Biochemist: The target is DNA-directed RNA polymerase subunit Rpo11 from a Candidatus Woesearchaeota archaeon: MEINVIEDKKGRLVFELHGEGHGFCNALKSALWQQKGVKVAGYNVDHPLTGVPTFVVEADNPRAALKAAAEQLKKDLDELAKEVKKL

The starting nanobody, numbered sequentially along its chain, is: QVQLVESGGGLVQAGGSLRLSCAASGSSFSSYHMGWYRQAPGKQRDFLAVIKINGTTEYADSVKGRFTISRDNAKNTAYLQMNSLKVEDTAVYYCAAIAAYGYMQDYWGQGTQVTVSS

In silico complex, binder last:
Amino acid sequence: MEINVIEDKKGRLVFELHGEGHGFCNALKSALWQQKGVKVAGYNVDHPLTGVPTFVVEADNPRAALKAAAEQLKKDLDELAKEVKKL
Amino acid sequence: QVQLVESGGGLVQAGGSLRLSCAASGSSFSSYHMGWYRQAPGKQRDFLAVIKINGTTEYADSVKGRFTISRDNAKNTAYLQMNSLKVEDTAVYYCAAIAAYGYMQDYWGQGTQVTVSS
């Protein structure tokens, strides 16, 4: 997974997320919408075979929102791992 | 599947008010963040307001203090109260249902025209 920043200005971050598909991108989108100050969060894939997911995040602080969303995903995975141990 | 129908658009004089409604059909309305966006001719779609599933709101700076978003989960409806309208508010206004969870899909309305005359 690699992030390529396309646009980085006050209130708006646009980046490509290389090496990931719809599954991870939908989870990240959902986590972004949990963050305070998020106004726009979504991604698009221009070409189904060769396209790279491109995210748009508009927020009071898009980089902070992205960081917090990533930490939420880590927390969710830790919770899953705890539940799996109980099986 | 969710269908969204906007209503309440029309022609209004500058300084006037309109209230837009976005009626959602289908179940699970309470699991969607509800948003309003607009697009003027020749411009990109702009964010206006969102009301999240926990009831918190965010606004674009250009409409803060003039526009108020709300929702009524019992009626499966989101609203945008628009006060102190300006000619530059003229656009097609779109309602969006934004999936709050997992693999749920986003939905968009077809839009309603708002025209503000001087």

Structural biologist: Every structure and binding outcome here comes from computation, not measurement.

Biochemist: The first edit is A99H, in CDR3. The starting design has no reliable pose, so we can't say what A99 touches. How is the bound state affected?

Structural biologist: It is predicted to be stabilised, and this variant becomes the working design. H99 makes no consistent contact with the target, so contacts don't explain the gain. It may influence how the loop sits.

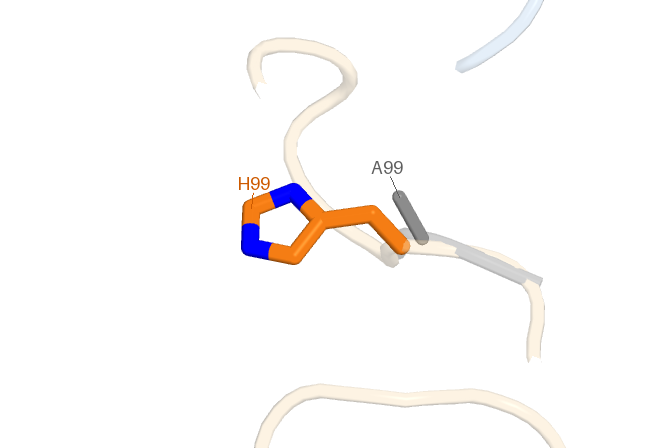
A99H, with no target residue near enough to draw; close-ups show old side chains in gray, new ones in orange and target residues in blue. These views use one predicted model apiece and draw its polar contacts as dashes; only those that persist from model to model count as bonds in the text.

Biochemist: I98L changes a CDR3 residue that rests against the target's W33. What is your verdict?

Structural biologist: Very unfavourable. Predicted binding falls sharply, and I98 stays. The variant cannot be placed reliably on the target. Leucine is just as hydrophobic but branches farther from the backbone, so the fit against the tryptophan probably depends on shape.

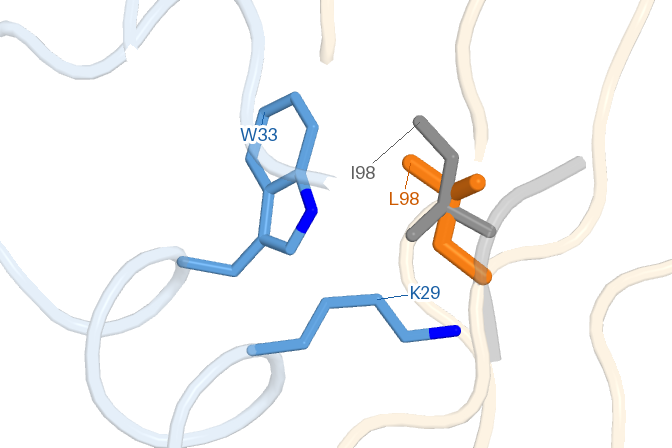
I98L beside target residues K29 and W33.

Biochemist: In CDR2, E58 lies against the target's G37 and hydrogen-bonds to its backbone, but also sits near the like-charged target residue D60. Is E58Y a help, a hindrance or neither?

Structural biologist: A major hindrance in the prediction, so we keep E58. No convincing pose remains. Tyrosine would remove the repulsion, but its ring may be too bulky to preserve the close approach to that target loop.

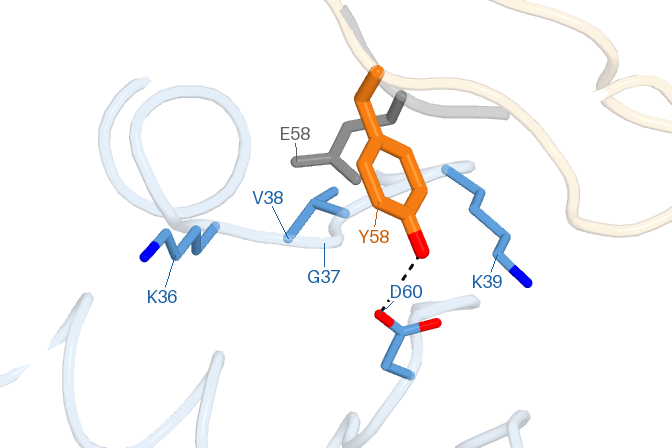
E58Y with the target's K36 to K39 and D60.

Biochemist: Take Y59W/D106Q. Y59 in CDR2 grazes the target's K39, while D106 in CDR3 forms a salt bridge with the target's K29. Does binding go down?

Structural biologist: Yes, predicted binding drops steeply, and neither edit is kept. The pose becomes uncertain. Neutral glutamine cannot form the salt bridge, and tryptophan adds bulk, but I can't divide the blame between them.

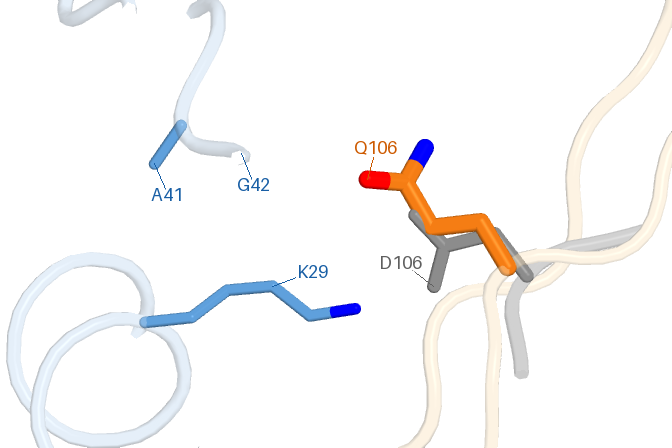
D106Q with target residues K29, A41 and G42.

Biochemist: Y101G/M104E changes CDR3 twice. Y101 brushes the target's S30, and M104 has no stable contact. What happens to the bound state?

Structural biologist: The modelled complex is stabilised, and both edits enter the working design. G101 lightly touches the target's N26 and S30, and E104 just reaches its K29. Glycine may let the loop turn more easily, and glutamate may suit the nearby positive charge, though neither edit is tested alone.

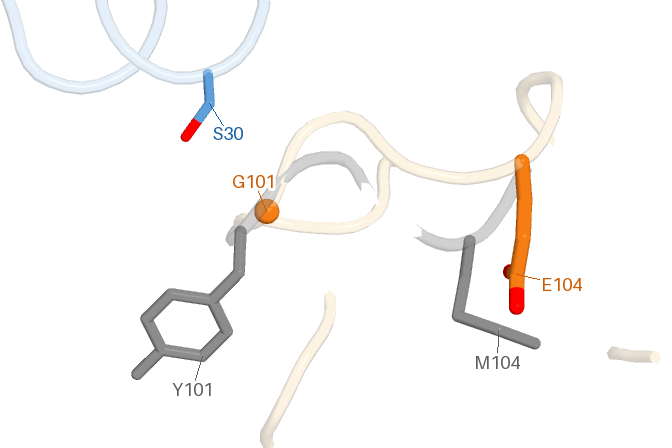
Y101G/M104E near the target's S30.

Biochemist: Next door, G102 skims the target's N26, K29 and S30. How do you judge G102S?

Structural biologist: Strongly unfavourable for predicted binding, so G102 stays. There is no dependable pose. Even a small side chain may crowd the target helix, or the loop may need backbone angles that glycine adopts most easily.

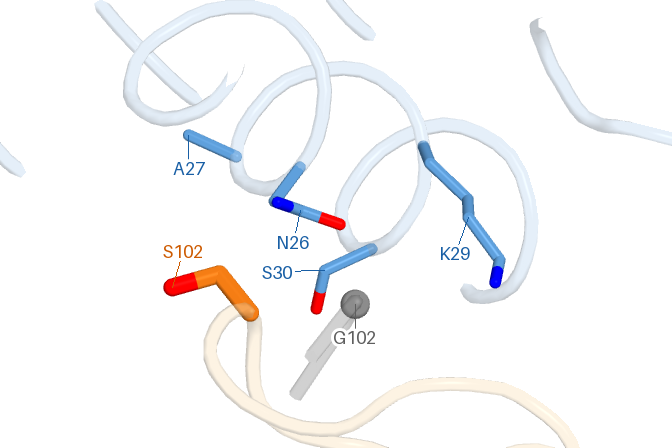
G102S with target residues N26, A27, K29 and S30.

Biochemist: S31 in CDR1 has no lasting contact with the target. Does S31R help or hinder?

Structural biologist: Neither, really. Predicted binding is about level, and we retain S31. Arginine finds no lasting contact either, which suggests this position lies outside the interface.

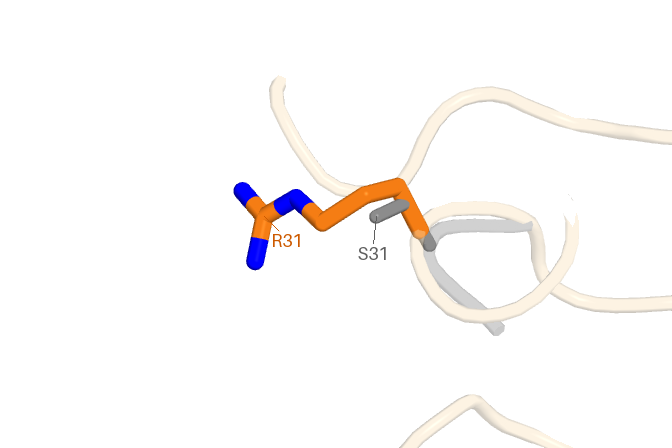
S31R, with no target residue close enough to be drawn.

Biochemist: Now V50L/A100G. V50 in CDR2 presses against the target's W33, and the backbone of A100 in CDR3 hydrogen-bonds to the target's S30. Is binding reduced?

Structural biologist: Yes, heavily, according to the prediction, and both edits are dropped. The variant has no clear placement. Leucine could crowd the tryptophan, while glycine could loosen the backbone that makes the hydrogen bond. Either or both may be responsible.

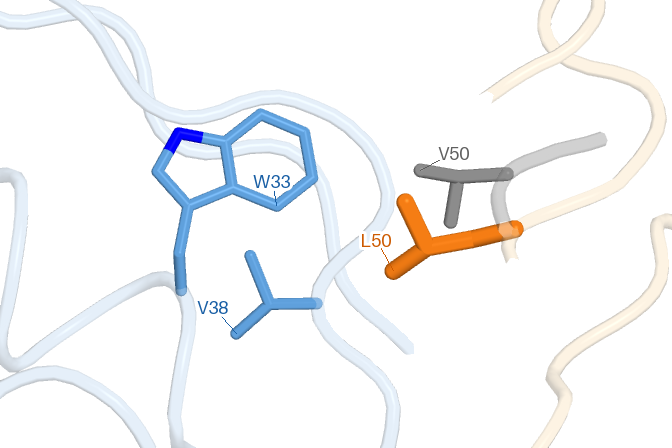
V50L beside the target's W33 and V38.

Biochemist: E58D shortens the CDR2 acid that contacts the target's G37 and lies near its D60. How does the bound state respond?

Structural biologist: It is computed to be more stable, and D58 joins the working design. Aspartate keeps the hydrogen bond to the target's G37 backbone, now leans on its K36, and is no longer close to its D60. The shorter side chain seems to preserve the useful bond while easing the repulsion.

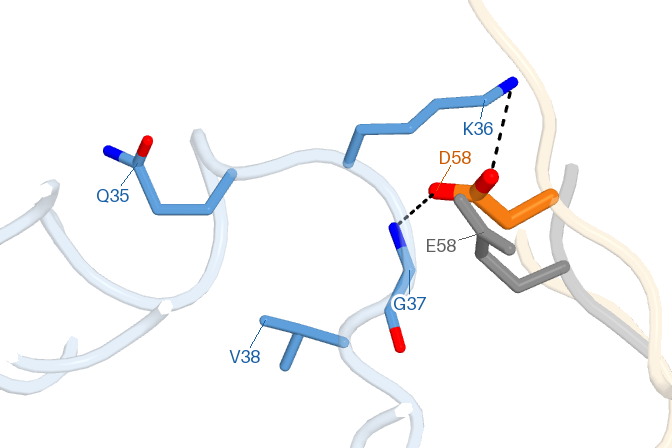
E58D with target residues Q35 to V38.

Biochemist: D58V puts a hydrophobic side chain in place of that aspartate, which meets the target's K36 and G37. Your verdict?

Structural biologist: Unfavourable. Predicted binding goes down, and D58 stays. Valine sits against the target's G37, but the hydrogen bond and the K36 contact are gone. A small side chain evidently fits, yet packing alone seems a poor substitute for the polar interaction.

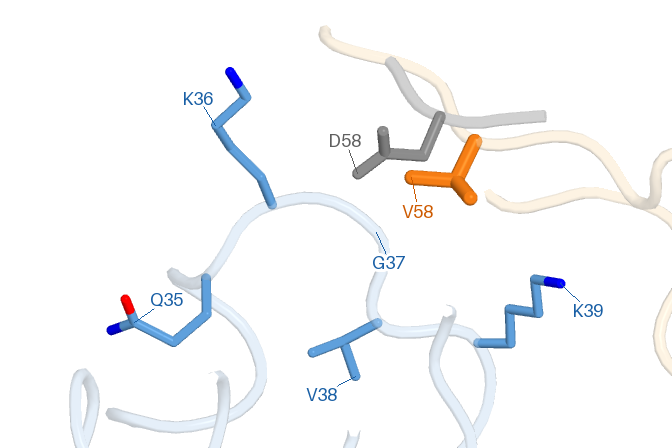
D58V with target residues Q35 to K39.

Biochemist: In H33Y/Y103L, the binder's H33 in CDR1 lies against the target's W33, and Y103 in CDR3 grazes the target's N26. Help, hindrance or neither?

Structural biologist: A severe hindrance to predicted binding, so neither is carried forward. No trustworthy pose emerges. Tyrosine may be too long for the histidine's place beside the tryptophan, and leucine offers the asparagine no polar partner, but their effects can't be separated.

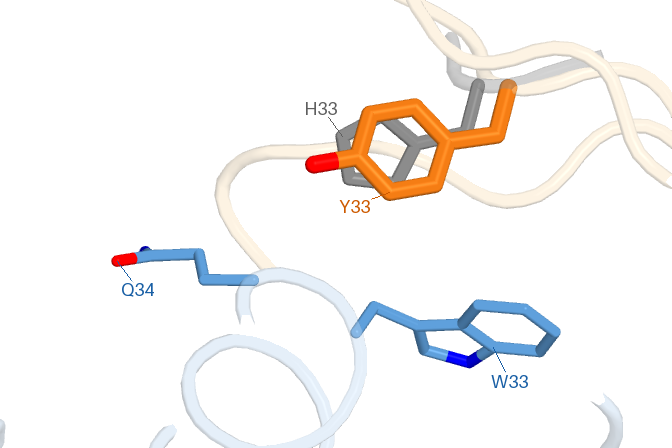
H33Y beside the target's W33 and Q34.

Biochemist: Y103D changes that same tyrosine, with its light touch on the target's N26. Does binding fall?

Structural biologist: No, it is predicted to rise, and D103 goes into the working design. Its backbone hydrogen-bonds to the target's K29. The neighbouring E104 also gains a backbone hydrogen bond to the target's N26 and packs against its Y43 and N44. I infer that a small, acidic residue lets this stretch of CDR3 settle closer, so much of the benefit may come through the neighbour.

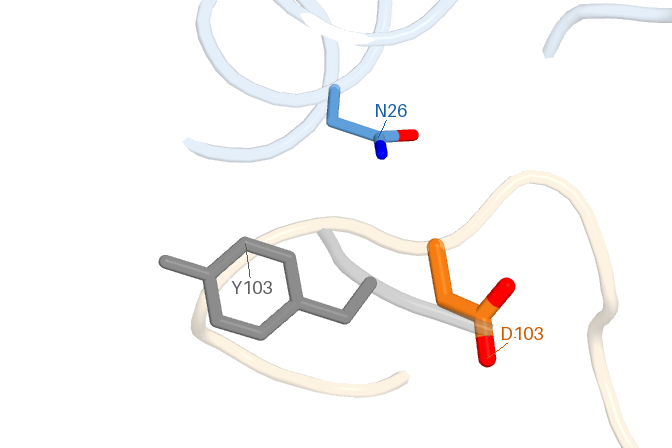
Y103D near the target's N26.

Biochemist: D58L/D103N replaces both new aspartates. D58 now has a salt bridge with the target's K36, besides its packing there and its bond to G37. D103 has its backbone bond to the target's K29. What becomes of the bound state?

Structural biologist: It is greatly destabilised in the model, and both aspartates stay. The pose is no longer well defined. Leucine can make neither of D58's polar interactions, which fits the valine result. This pair can't tell us whether asparagine alone would be tolerated at 103.

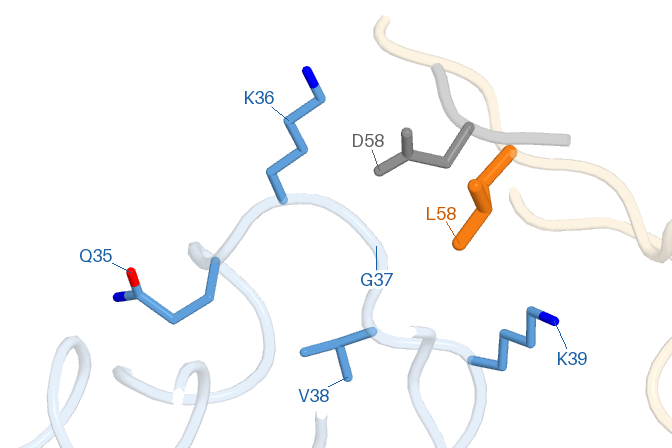
D58L with target residues Q35 to K39.

Biochemist: Consider G101S/E104L. G101 brushes the target's N26 and S30. E104 bonds through its backbone to the target's N26 and K29, packs against its Y43 and N44, and hydrogen-bonds to its V45 backbone. What is the verdict?

Structural biologist: Very unfavourable. Computed binding drops a long way, and we keep G101 and E104. The variant lacks a credible pose. Leucine's side chain cannot make the bond to the target's V45, and serine may restrict the turn. Either could account for the loss.

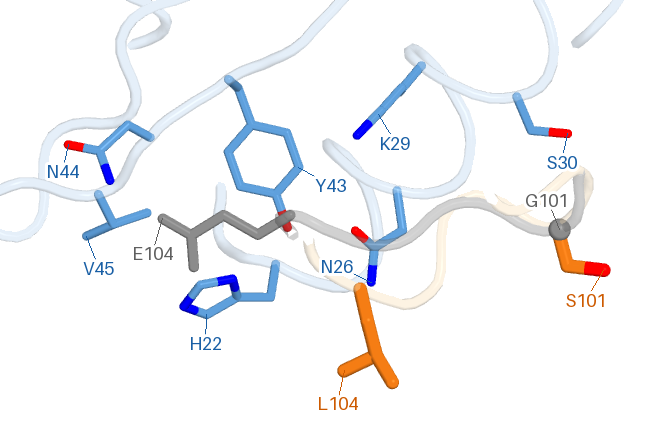
G101S/E104L laid onto the earlier design's pose, with target residues H22, N26, K29, S30 and Y43 to V45.

Biochemist: G101P changes only that glycine, at its light contact with the target's N26 and S30. Does it help or hinder?

Structural biologist: It hinders predicted binding badly, so G101 remains. No reliable pose is found. Proline restricts the backbone and removes its amide hydrogen, which probably conflicts with the loop's shape. An earlier working design has tyrosine here, so glycine is not the only residue that permits a pose.

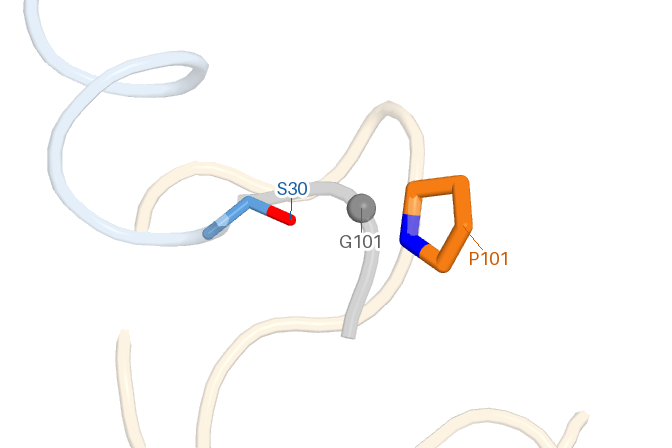
G101P near the target's S30.

Biochemist: D106P replaces the CDR3 aspartate that pairs with the target's K29. Does binding decline?

Structural biologist: Yes, the predicted decline is large, and D106 stays. The placement becomes uncertain. Both variants that remove this charge fare very poorly, consistent with an important salt bridge, although proline may also distort the loop and glutamine comes with a second edit.

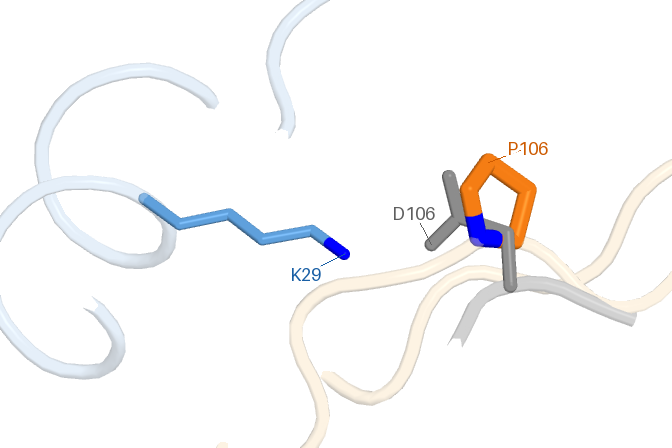
D106P laid onto the earlier design's pose, with the target's K29.

Biochemist: D103V alters the residue whose backbone bonds to the target's K29. What is the effect on the bound state?

Structural biologist: It is predicted to be destabilised, so we keep D103. Valine only grazes the target's N26, and the K29 bond disappears. E104 also loses its backbone bond to the target's N26 and its packing on Y43 and N44, the very contacts that arrive with Y103D. Being smaller than tyrosine is apparently not enough: aspartate's charge or backbone preferences seem to position the loop.

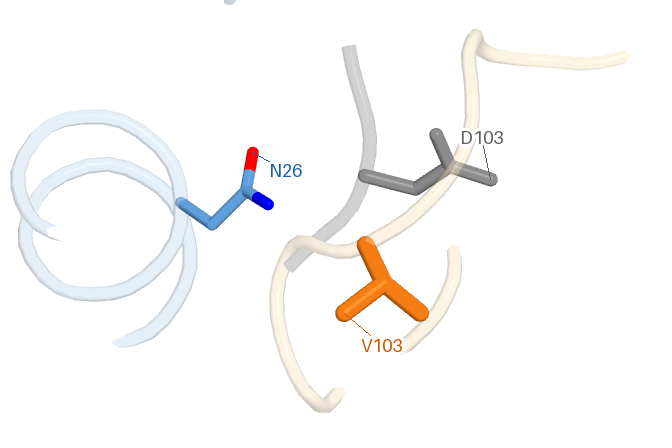
D103V near the target's N26.

Biochemist: G102Q adds a long polar side chain where glycine lightly touches the target's N26 and S30. How do you rate it?

Structural biologist: Strongly unfavourable. Predicted binding falls sharply, and G102 is retained. As with serine, no convincing pose survives, suggesting that this position needs glycine's small size or its backbone freedom.

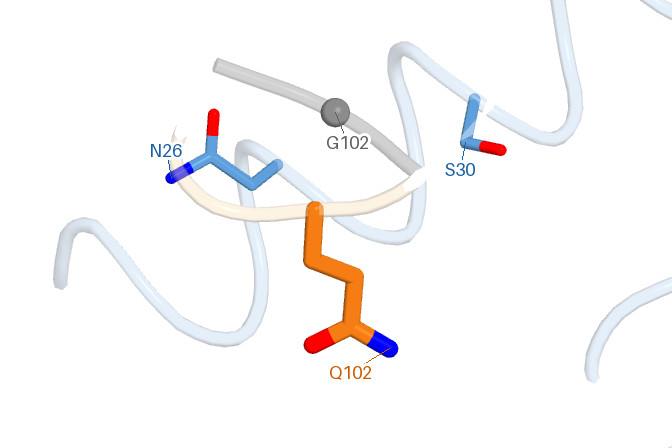
G102Q with the target's N26 and S30.

Biochemist: Which design comes out best overall?

Structural biologist: The one carrying E58D/A99H/Y101G/Y103D/M104E. It is predicted to bind far better than the start, with a confidently modelled interface: QVQLVESGGGLVQAGGSLRLSCAASGSSFSSYHMGWYRQAPGKQRDFLAVIKINGTTDYADSVKGRFTISRDNAKNTAYLQMNSLKVEDTAVYYCAAIHAGGDEQDYWGQGTQVTVSS

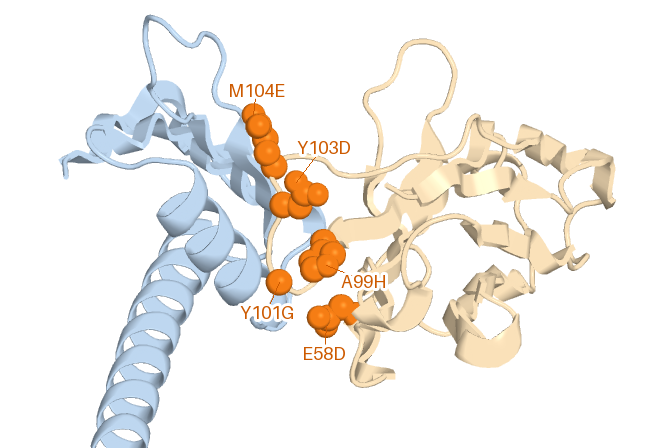
The final complex, with the target in pale blue, the binder in pale orange and side chains that differ from the start as orange spheres.

Biochemist: So what does this target want from a binder?

Structural biologist: The predictions favour a close fit around the target's W33, supplied by the binder's H33 and I98, with V50 also packing there in an earlier working design. Even the conservative leucine at 98 is poorly tolerated.

They also favour well-placed acids. D106 pairs with the target's K29, and D58 pairs with its K36 while bonding to the G37 backbone. At 58, aspartate does better than glutamate or valine, and much better than tyrosine.

In CDR3, they favour glycines at 101 and 102, and D103 beside E104. The backbones of A100, D103 and E104 bond to the target helix at N26, K29 and S30, while E104 reaches the target's Y43 to V45. H99 helps without a steady contact.

The binder's K52 bonds to the target's W33 and Q35 backbones, and framework residues Y37 and F47 meet the target's K39, though no variant tests these three.

The predictions argue against extra bulk around the target's W33, a side chain at binder position 102, proline at 101 or 106, and hydrophobic replacements for the interface acids.